Client: My target is a divalent cation tolerance protein from Actinomycetes: MTHVVVITTTATADAAADLGRAAVTRGLAACAQLVGPIRSIYRWEGAVQDDTEHQCWLKTTLEQVEPLTAFITEHHDYDVPEVIALPVVGGSPAYLDWVSAAVR
My starting nanobody is: QVQLQESGGGLVQPGGSLRLSCAASGLSIEYSRMSWYRQAPGKERELVATTRGGTGITQYADSVKGRFTISRDNAKNTVSLQMNSLKPEDTAVYYCNLLFRFRPGEREYWGQGTQVTVSS

This is the structural model for those sequences.
Amino acid sequence: MTHVVVITTTATADAAADLGRAAVTRGLAACAQLVGPIRSIYRWEGAVQDDTEHQCWLKTTLEQVEPLTAFITEHHDYDVPEVIALPVVGGSPAYLDWVSAAVR
Amino acid sequence: QVQLQESGGGLVQPGGSLRLSCAASGLSIEYSRMSWYRQAPGKERELVATTRGGTGITQYADSVKGRFTISRDNAKNTVSLQMNSLKPEDTAVYYCNLLFRFRPGEREYWGQGTQVTVSS
């Protein structure tokens, strides 16, 4: 069983919380952890931006990445949202077993 | 420069149909939220229909569900509103709207509107 952290970034803390709550409620993720505020530095329309954003970190399994990405994209306020998956290369076995049991 | 140009408005009898079109220039609509709004004299502007870029998900105001259909043609950079079973209550100026949110960045554009009149 491959475990994954899916990260999405939002403009507000409330948006991150709403996505995380919905993902956990639907069994798409075992846990949603809200991270922020963060500063995002990026190029937009020819200029470097420096904005405040927020993240939702979702603990899940590889099998859930596709449906979770589709869900986040559908409900995200951004039209091209950051939704990325990072592999969990190891961890405490009881915690990882719980993640597997908590998702659909 | 980004411009939205509506067309297809006119006078139609109750029960009739019209097809509105909105041509965008200066910006691709592929990932943008394209919407139709309408405003009757003396009333607030209201959302009629929306189509999201990428996903293609559509949403409609309750008053038009089942009668109106929004569609997009990304290759022609246009969005359309097919309006069937028109009622006098649908009489309004219809506006095309483009909204694009990339991270906190946001751009919004409005067309000049096209008049739809439904009367005997």
């Amino acid at each position: 069983m491959t475990h994954v952290v899916v990260i999405t970034t939002t403009a507000t803390a409330d948006a991150a919380a709403d996505l995380g709550r919905a993902a956990v409620t639907r069994g798409l993720a075992a846990c949603a952890q809200l991270v922020g505020p963060i500063r995002s530095i990026y190029r937009w329309e020819g200029a470097v931006q420096d904005d405040t954003e927020h993240q939702c970190w979702l603990k899940t399994t590889l099998e859930q990445v596709e449906p979770l990405t589709a869900f986040i994209t559908e409900h995200h306020d951004y039209d091209v949202p950051e939704v990325i998956a990072l592999p969990v290369v190891g961890g405490s076995p009881a915690y990882l077993d719980w993640v597997s049991a908590a998702v659909r | 420069q980004v411009q939205l140009q509506e067309s297809g408005g006119g006078l139609v009898q109750p029960g009739g149909s019209l097809r509105l079109s909105c041509a965008a220039s200066g910006l691709s609509i592929e990932y943008s939220r394209m919407s139709w709004y309408r405003q009757a004299p003396g009333k607030e502007r209201e959302l009629v229909a929306t189509t999201r870029g990428g996903t293609g998900i559509t949403q409609y105001a309750d008053s038009v569900k089942g009668r109106f259909t929004i569609s997009r043609d990304n290759a022609k950079n246009t969005v359309s509103l097919q309006m069937n079973s028109l009622k006098p209550e649908d009489t309004a100026v219809y506006y095309c709207n483009l909204l694009f949110r990339f991270r906190p960045g946001e751009r919004e554009y409005w067309g000049q509107g096209t008049q739809v009149t439904v009367s005997s």
Where do they meet?

Consultant: On the target's strand residues around Tyr42, Trp44, Asp51 and Glu53, and a helix end and loop from Thr73 to Val80. The site mixes aromatic and acidic side chains. Every structure and every verdict on binding here comes from computation, not measurement. Numbering is sequential along each chain, rather than by an antibody scheme.

Client: Replacements are always in the binder, and their contacts are on the target. The starting design is the current lead, with CDR1's Tyr31 against Val80. How does p.Tyr31Trp rank?

Consultant: Level in predicted binding, so Tyr31 stays. Tryptophan also rests on Val80, and its larger ring apparently adds nothing.

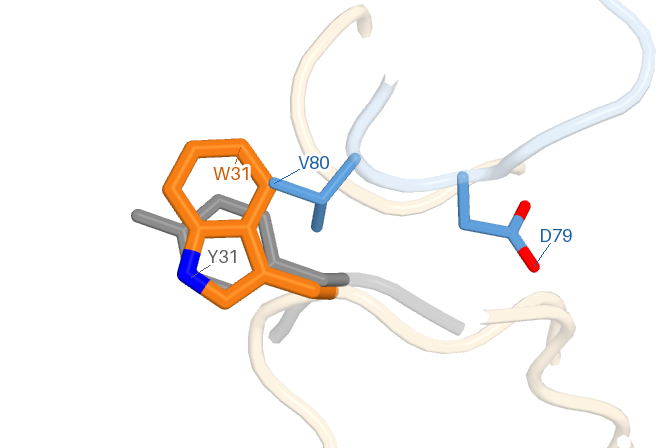
p.Tyr31Trp near Asp79 and Val80, with the old side chain gray, the new one orange and target residues blue. Each close-up shows one of several predicted models, with close polar atoms joined by dashes; the discussion ignores those that don't recur across predictions.

Client: In CDR3, Leu99 grazes Asp79, and Phe102 lies against Tyr42, Trp44 and Val80. Is p.Leu99Ile/p.Phe102Ile a gain or a loss?

Consultant: A predicted loss. Ile99 still grazes Asp79, but Ile102 misses Tyr42. Despite new contacts elsewhere, the binder's Arg33 loses its salt bridge and Arg52 loses backbone hydrogen bonds. An aromatic ring may fill this patch better, though neither replacement is isolated.

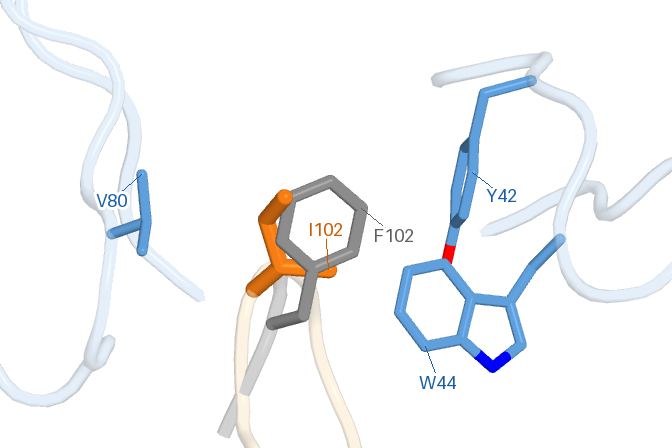
p.Phe102Ile beside Tyr42, Trp44 and Val80.

Client: Arg33 bonds to Asp79 and the Asp77 backbone. Arg103 pairs with Glu53 and Glu82, Arg107 with Glu45. What's the news on p.Arg33Lys/p.Phe102Trp/p.Arg103Gly/p.Arg107His?

Consultant: Bad: predicted binding falls sharply, and no reliable bound structure emerges. Losing several arginines against an acidic surface could explain it, as could crowding by tryptophan.

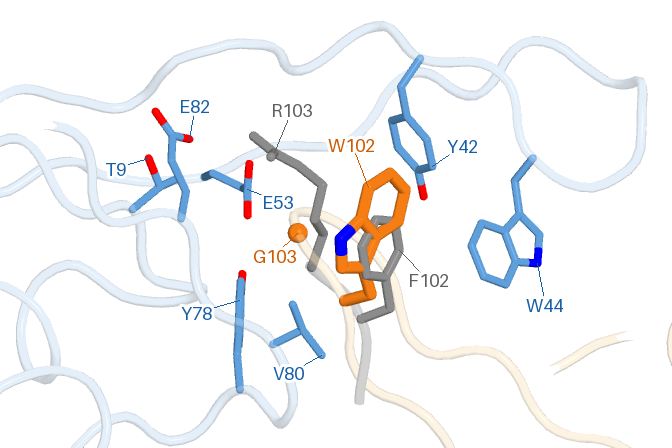
p.Arg103Gly and p.Phe102Trp with Tyr42, Trp44, Glu53 and Val80.

Client: Pro104 sits against Tyr42, Asp51 and Glu53. Would p.Pro104Asn hold the target more firmly?

Consultant: Yes, the model expects so, and this mutant becomes the current lead. Asn104 touches Asp51 and hydrogen-bonds to it. Proline has no donor to offer a carboxylate, which probably explains the gain.

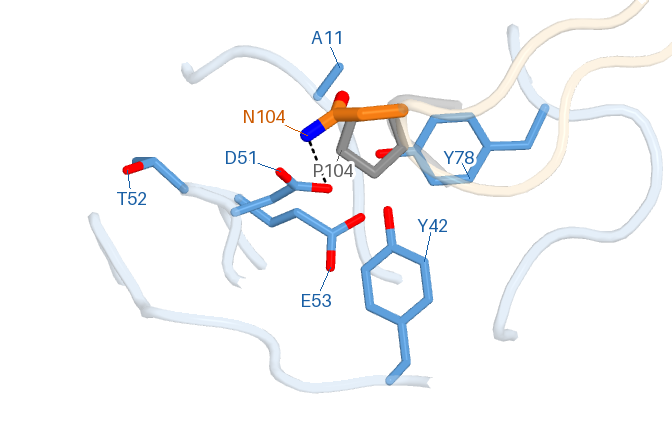
p.Pro104Asn near Tyr42, Asp51 and Glu53.

Client: CDR2's Arg52 bonds to the backbone of Glu74, His76 and Tyr78, and now pairs with Asp79. Arg103 also lies against Tyr42 and Tyr78, while Gly105 skims Tyr42 and Trp44. Is p.Arg52Gly/p.Arg103Ser/p.Asn104Gln/p.Gly105Ser favourable?

Consultant: No, it is predicted to be unfavourable. Both serines and the glutamine find hydrogen bonds, but Gly52 makes no lasting contact and the salt bridges at 103 disappear. The new bonds seemingly cannot repay the loss of both arginines.

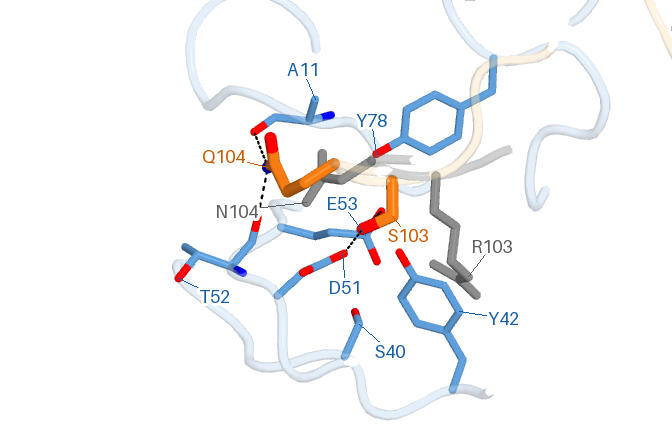
p.Arg103Ser and p.Asn104Gln near Ala11, Tyr42, Asp51 and Glu53.

Client: Gly56 has no stable contact, and Glu106 only brushes Trp44. Where does p.Gly56Thr/p.Leu99Phe/p.Gly105His/p.Glu106Tyr rank?

Consultant: Above the current lead in predicted binding, so all four replacements carry forward. His105 hydrogen-bonds to Tyr42 and nestles against Tyr42, Trp44 and Gln49. Thr56 and Tyr106 make no lasting contact, and Phe99 only grazes Asp79. Histidine's new contacts are a plausible cause, but so is removing a negative charge near an acidic target.

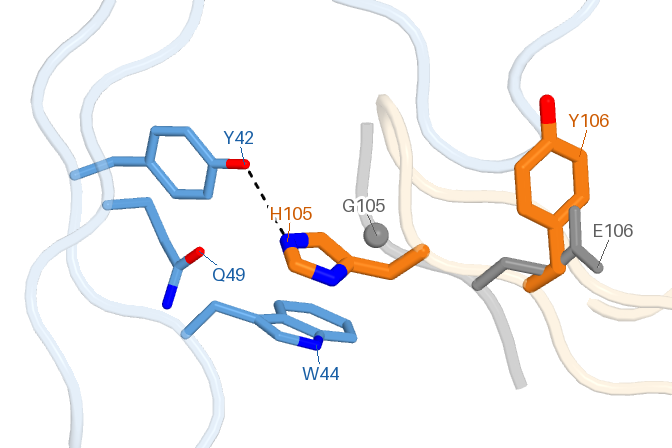
p.Gly105His and p.Glu106Tyr with Tyr42, Trp44 and Gln49.

Client: Phe100 rests on Trp44, Asp79 and Val80. Arg33 and Arg52 both pair with Asp79, and Arg107 with Glu45. Gain or loss for p.Arg33Leu/p.Arg52Val/p.Phe100Tyr/p.Arg107Ser?

Consultant: A large predicted loss, with no trustworthy placement of the binder. Leucine and valine cannot supply the charge or hydrogen bonds that Asp79 and its loop receive from arginine, a likely but unproven cause.

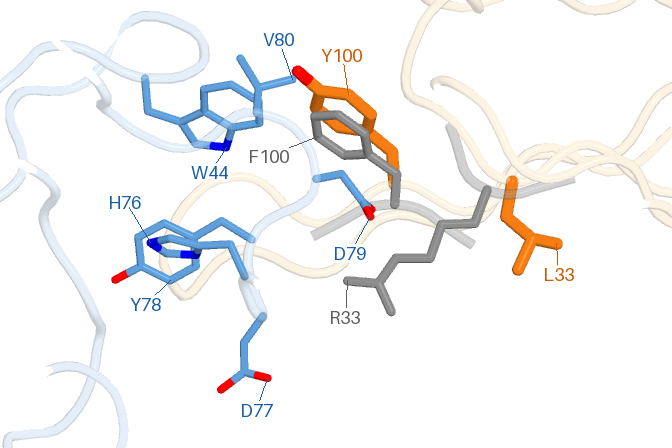
p.Phe100Tyr and p.Arg33Leu with Trp44, Asp77, Asp79 and Val80.

Client: His105 has that bond to Tyr42. Is p.His105Arg good or bad news?

Consultant: Neutral news, by prediction, so histidine stays. Arginine covers the same residues, trading the Tyr42 bond for one to Gln49 and a salt bridge with Asp51. The exchange appears to balance out.

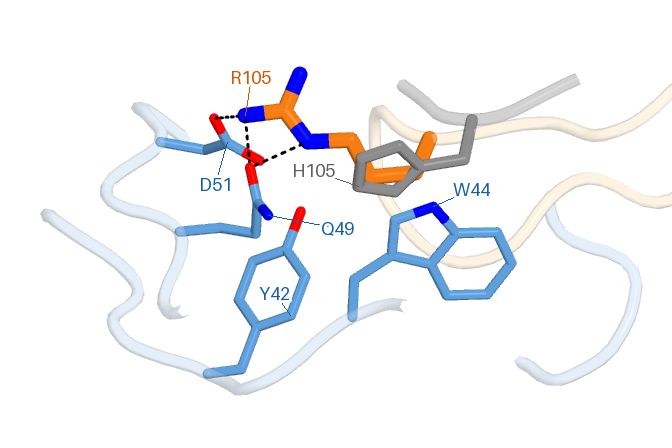
p.His105Arg near Tyr42, Trp44, Gln49 and Asp51.

Client: Arg52 still engages the backbone from Glu74 to Tyr78, plus Asp79. Would p.Arg52Asp hold more firmly?

Consultant: No, less firmly in the model. Asp52 has no stable contact. It is short, cannot donate to backbone carbonyls and carries the same charge as Asp79, so it probably can do none of arginine's jobs.

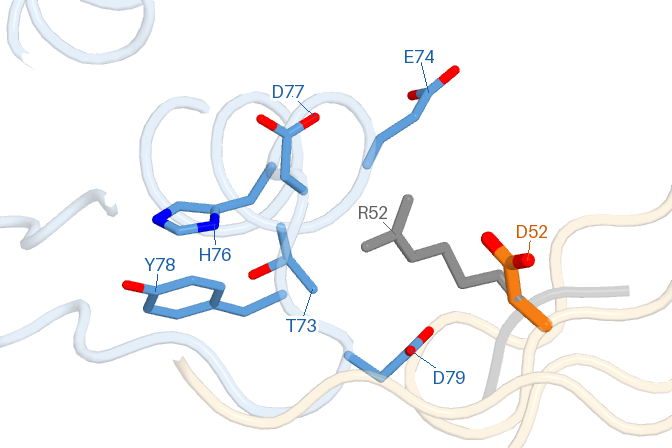
p.Arg52Asp with Glu74, His76, Tyr78 and Asp79.

Client: Take Tyr31 on Val80, the arginines on Asp79 and His105 on Tyr42. Is p.Tyr31Gln/p.Arg33Lys/p.Arg52Trp/p.His105Ile favourable?

Consultant: No, the prediction is strongly unfavourable, and the complex cannot be modelled with confidence. Again Arg33 and Arg52 go together, which may matter most, but blame cannot be apportioned.

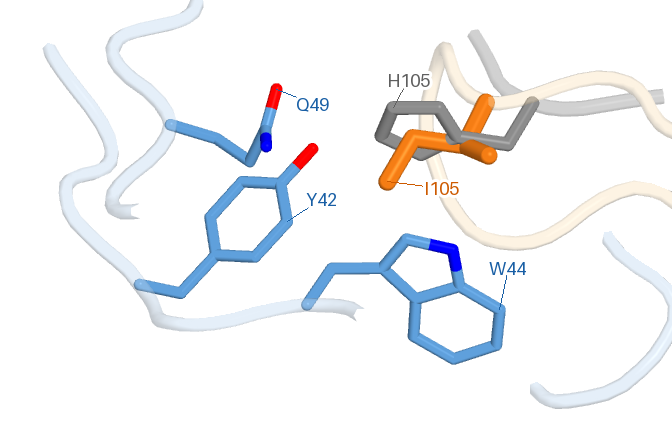
p.His105Ile beside Tyr42, Trp44 and Gln49.

Client: CDR3's Arg101 lies along Asp77 and Tyr78, while its backbone hydrogen-bonds to Asp79. How does p.Arg101Ser rank?

Consultant: Far below the current lead in predicted binding. Serine keeps the backbone bonds and even adds hydrogen bonds, but loses the packing. The binder's Tyr31 also leaves Val80, and Phe100 leaves Asp79. Arginine's long, positive side chain seems worth more here than extra hydrogen bonds.

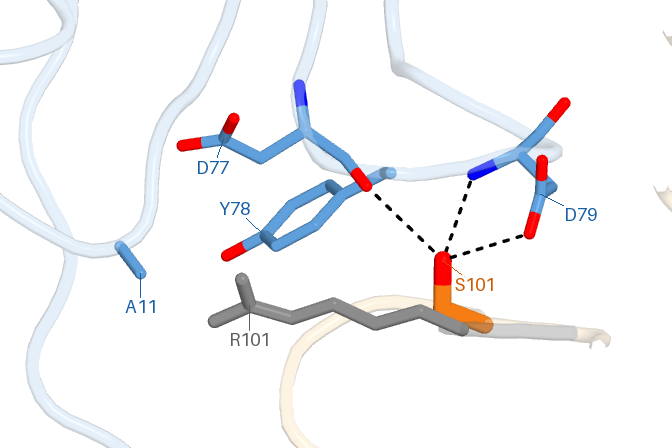
p.Arg101Ser near Asp77, Tyr78 and Asp79.

Client: Phe100 touches Trp44, Asp79 and Val80. Is p.Phe100Trp a gain or a loss?

Consultant: Seemingly a wash in the prediction, so Phe100 remains. Tryptophan keeps Trp44 and Val80 but not Asp79, and the binder's Tyr31 and Phe102 each lose a contact. The bigger ring may compensate for what it displaces.

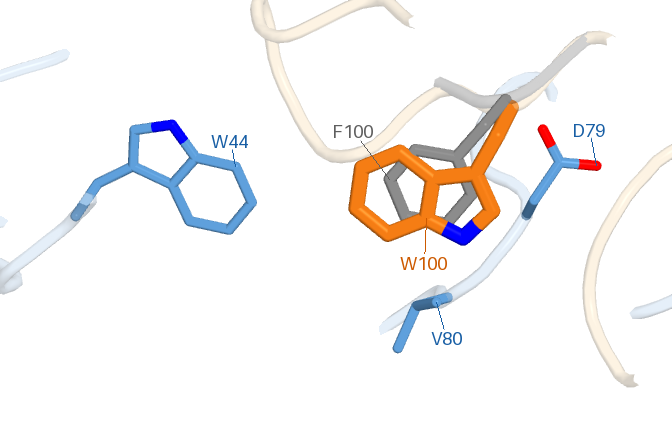
p.Phe100Trp with Trp44, Asp79 and Val80.

Client: Phe99 hardly reaches Asp79. What news for p.Phe99Pro?

Consultant: Bad: predicted binding drops steeply. Proline grazes Asp79 too, but Arg33 loses its Asp77 bond and its packing on Asp79, and Tyr31 slips off Val80. Proline restricts the backbone and lacks an amide hydrogen, so it may distort the base of CDR3 and unsettle its neighbours.

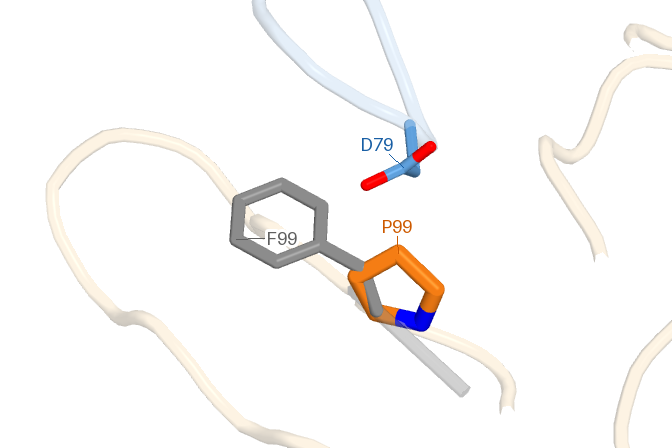
p.Phe99Pro near Asp79.

Client: Arg33 bonds to the Asp77 backbone and forms a salt bridge with Asp79. Would p.Arg33Lys alone hold more firmly?

Consultant: No, the computed hold is weaker. Lysine scarcely reaches Asp79 and loses the Asp77 bond. Charge alone seems insufficient: arginine's longer reach and broad guanidinium group can serve both partners.

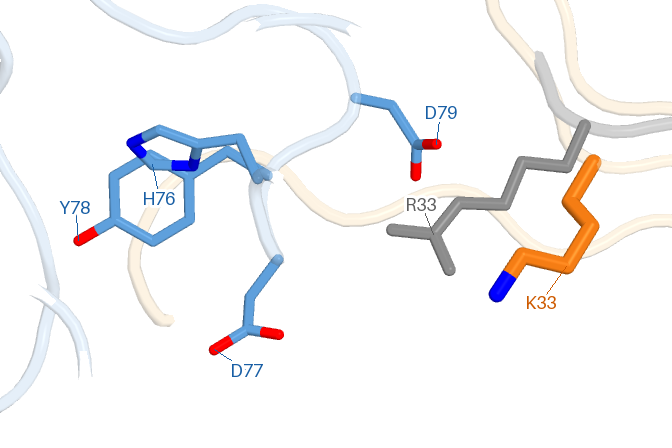
p.Arg33Lys with Asp77 and Asp79.

Client: With Arg52 on the backbone and Asp79, and His105 on Tyr42, Trp44 and Gln49, is p.Arg52Lys/p.His105Ser favourable?

Consultant: No, unfavourable by prediction. Lys52 bonds to the backbone of Thr73, Glu74 and His76, but misses Tyr78 and Asp79. Ser105 keeps only Trp44. Either shortfall could be responsible.

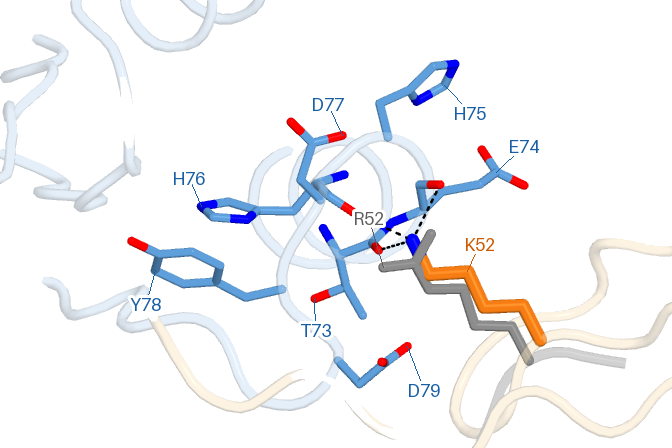
p.Arg52Lys near Thr73, Glu74, His76, Tyr78 and Asp79.

Client: CDR2's Thr58 has no stable contact, and Arg107 forms a salt bridge with Glu45. Where does p.Thr58Ile/p.Arg107Leu rank?

Consultant: Higher in predicted binding, making it the current lead. Neither new side chain holds a contact with the target, and Phe100 comes off Trp44, so the contacts don't explain the gain. The Glu45 salt bridge does appear dispensable.

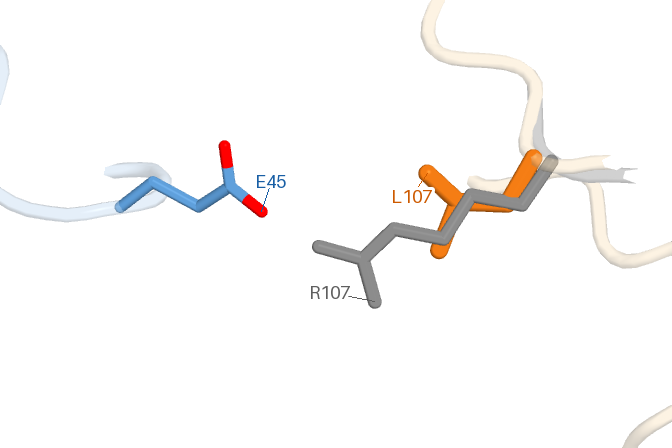
p.Arg107Leu near Glu45.

Client: Arg52 holds the loop backbone and Asp79, Phe100 touches Asp79 and Val80, Arg101 lies along Asp77 and Tyr78, and Asn104 bonds to Asp51. Gain or loss for p.Arg52Tyr/p.Phe100Tyr/p.Arg101His/p.Asn104Thr?

Consultant: A large computed loss. Tyr100, His101 and Thr104 all preserve their predecessors' contacts and add some, but Tyr52 makes none that last. Losing Arg52 is the likeliest cause, perhaps compounded by the reduced charge at 101.

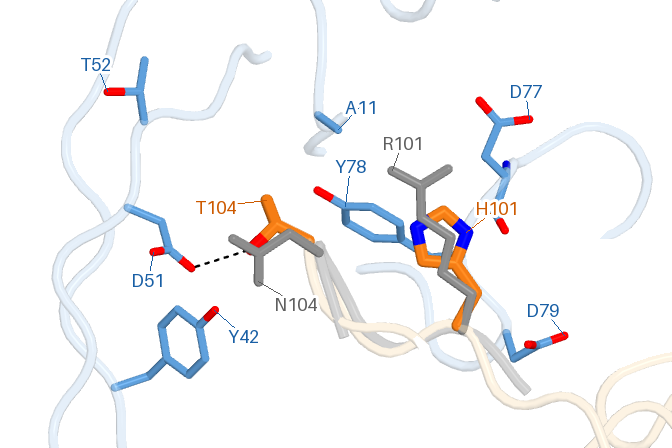
p.Arg101His and p.Asn104Thr with Asp51, Asp77, Tyr78 and Asp79.

Client: Which design is best overall?

Consultant: The one carrying p.Gly56Thr/p.Thr58Ile/p.Leu99Phe/p.Pro104Asn/p.Gly105His/p.Glu106Tyr/p.Arg107Leu. It is predicted to bind far better than the start, with a confidently modelled interface. Its sequence is: QVQLQESGGGLVQPGGSLRLSCAASGLSIEYSRMSWYRQAPGKERELVATTRGGTTIIQYADSVKGRFTISRDNAKNTVSLQMNSLKPEDTAVYYCNLFFRFRNHYLEYWGQGTQVTVSS

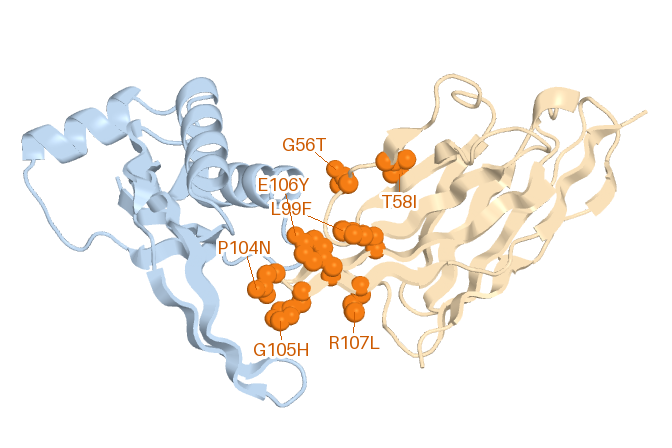
The whole final complex, with the target pale blue, the binder pale orange and side chains that differ from the start as orange spheres.

Client: So what does this target want from a binder?

Consultant: The predictions favour arginines at binder positions 33, 52 and 101, gripping the target's acidic loop around Asp77 and Asp79 and its exposed backbone. Each fares worse when replaced alone. Arg103, paired with Glu53, also looks worth keeping, though it is only ever changed alongside other residues.

They favour aromatic rings at binder positions 31, 100 and 102 around the target's Val80, with Phe102 also covering Tyr42 and Trp44. Tryptophan at 31 or 100 brings no predicted advantage. Position 104 suits a hydrogen-bond donor such as asparagine for Asp51, and 105 suits histidine or arginine across Tyr42, Trp44 and Gln49. The salt bridge from 107 can be spared.

They argue against proline at 99, aspartate at 52, lysine in place of Arg33, and giving up Arg101's long side chain for extra hydrogen bonds.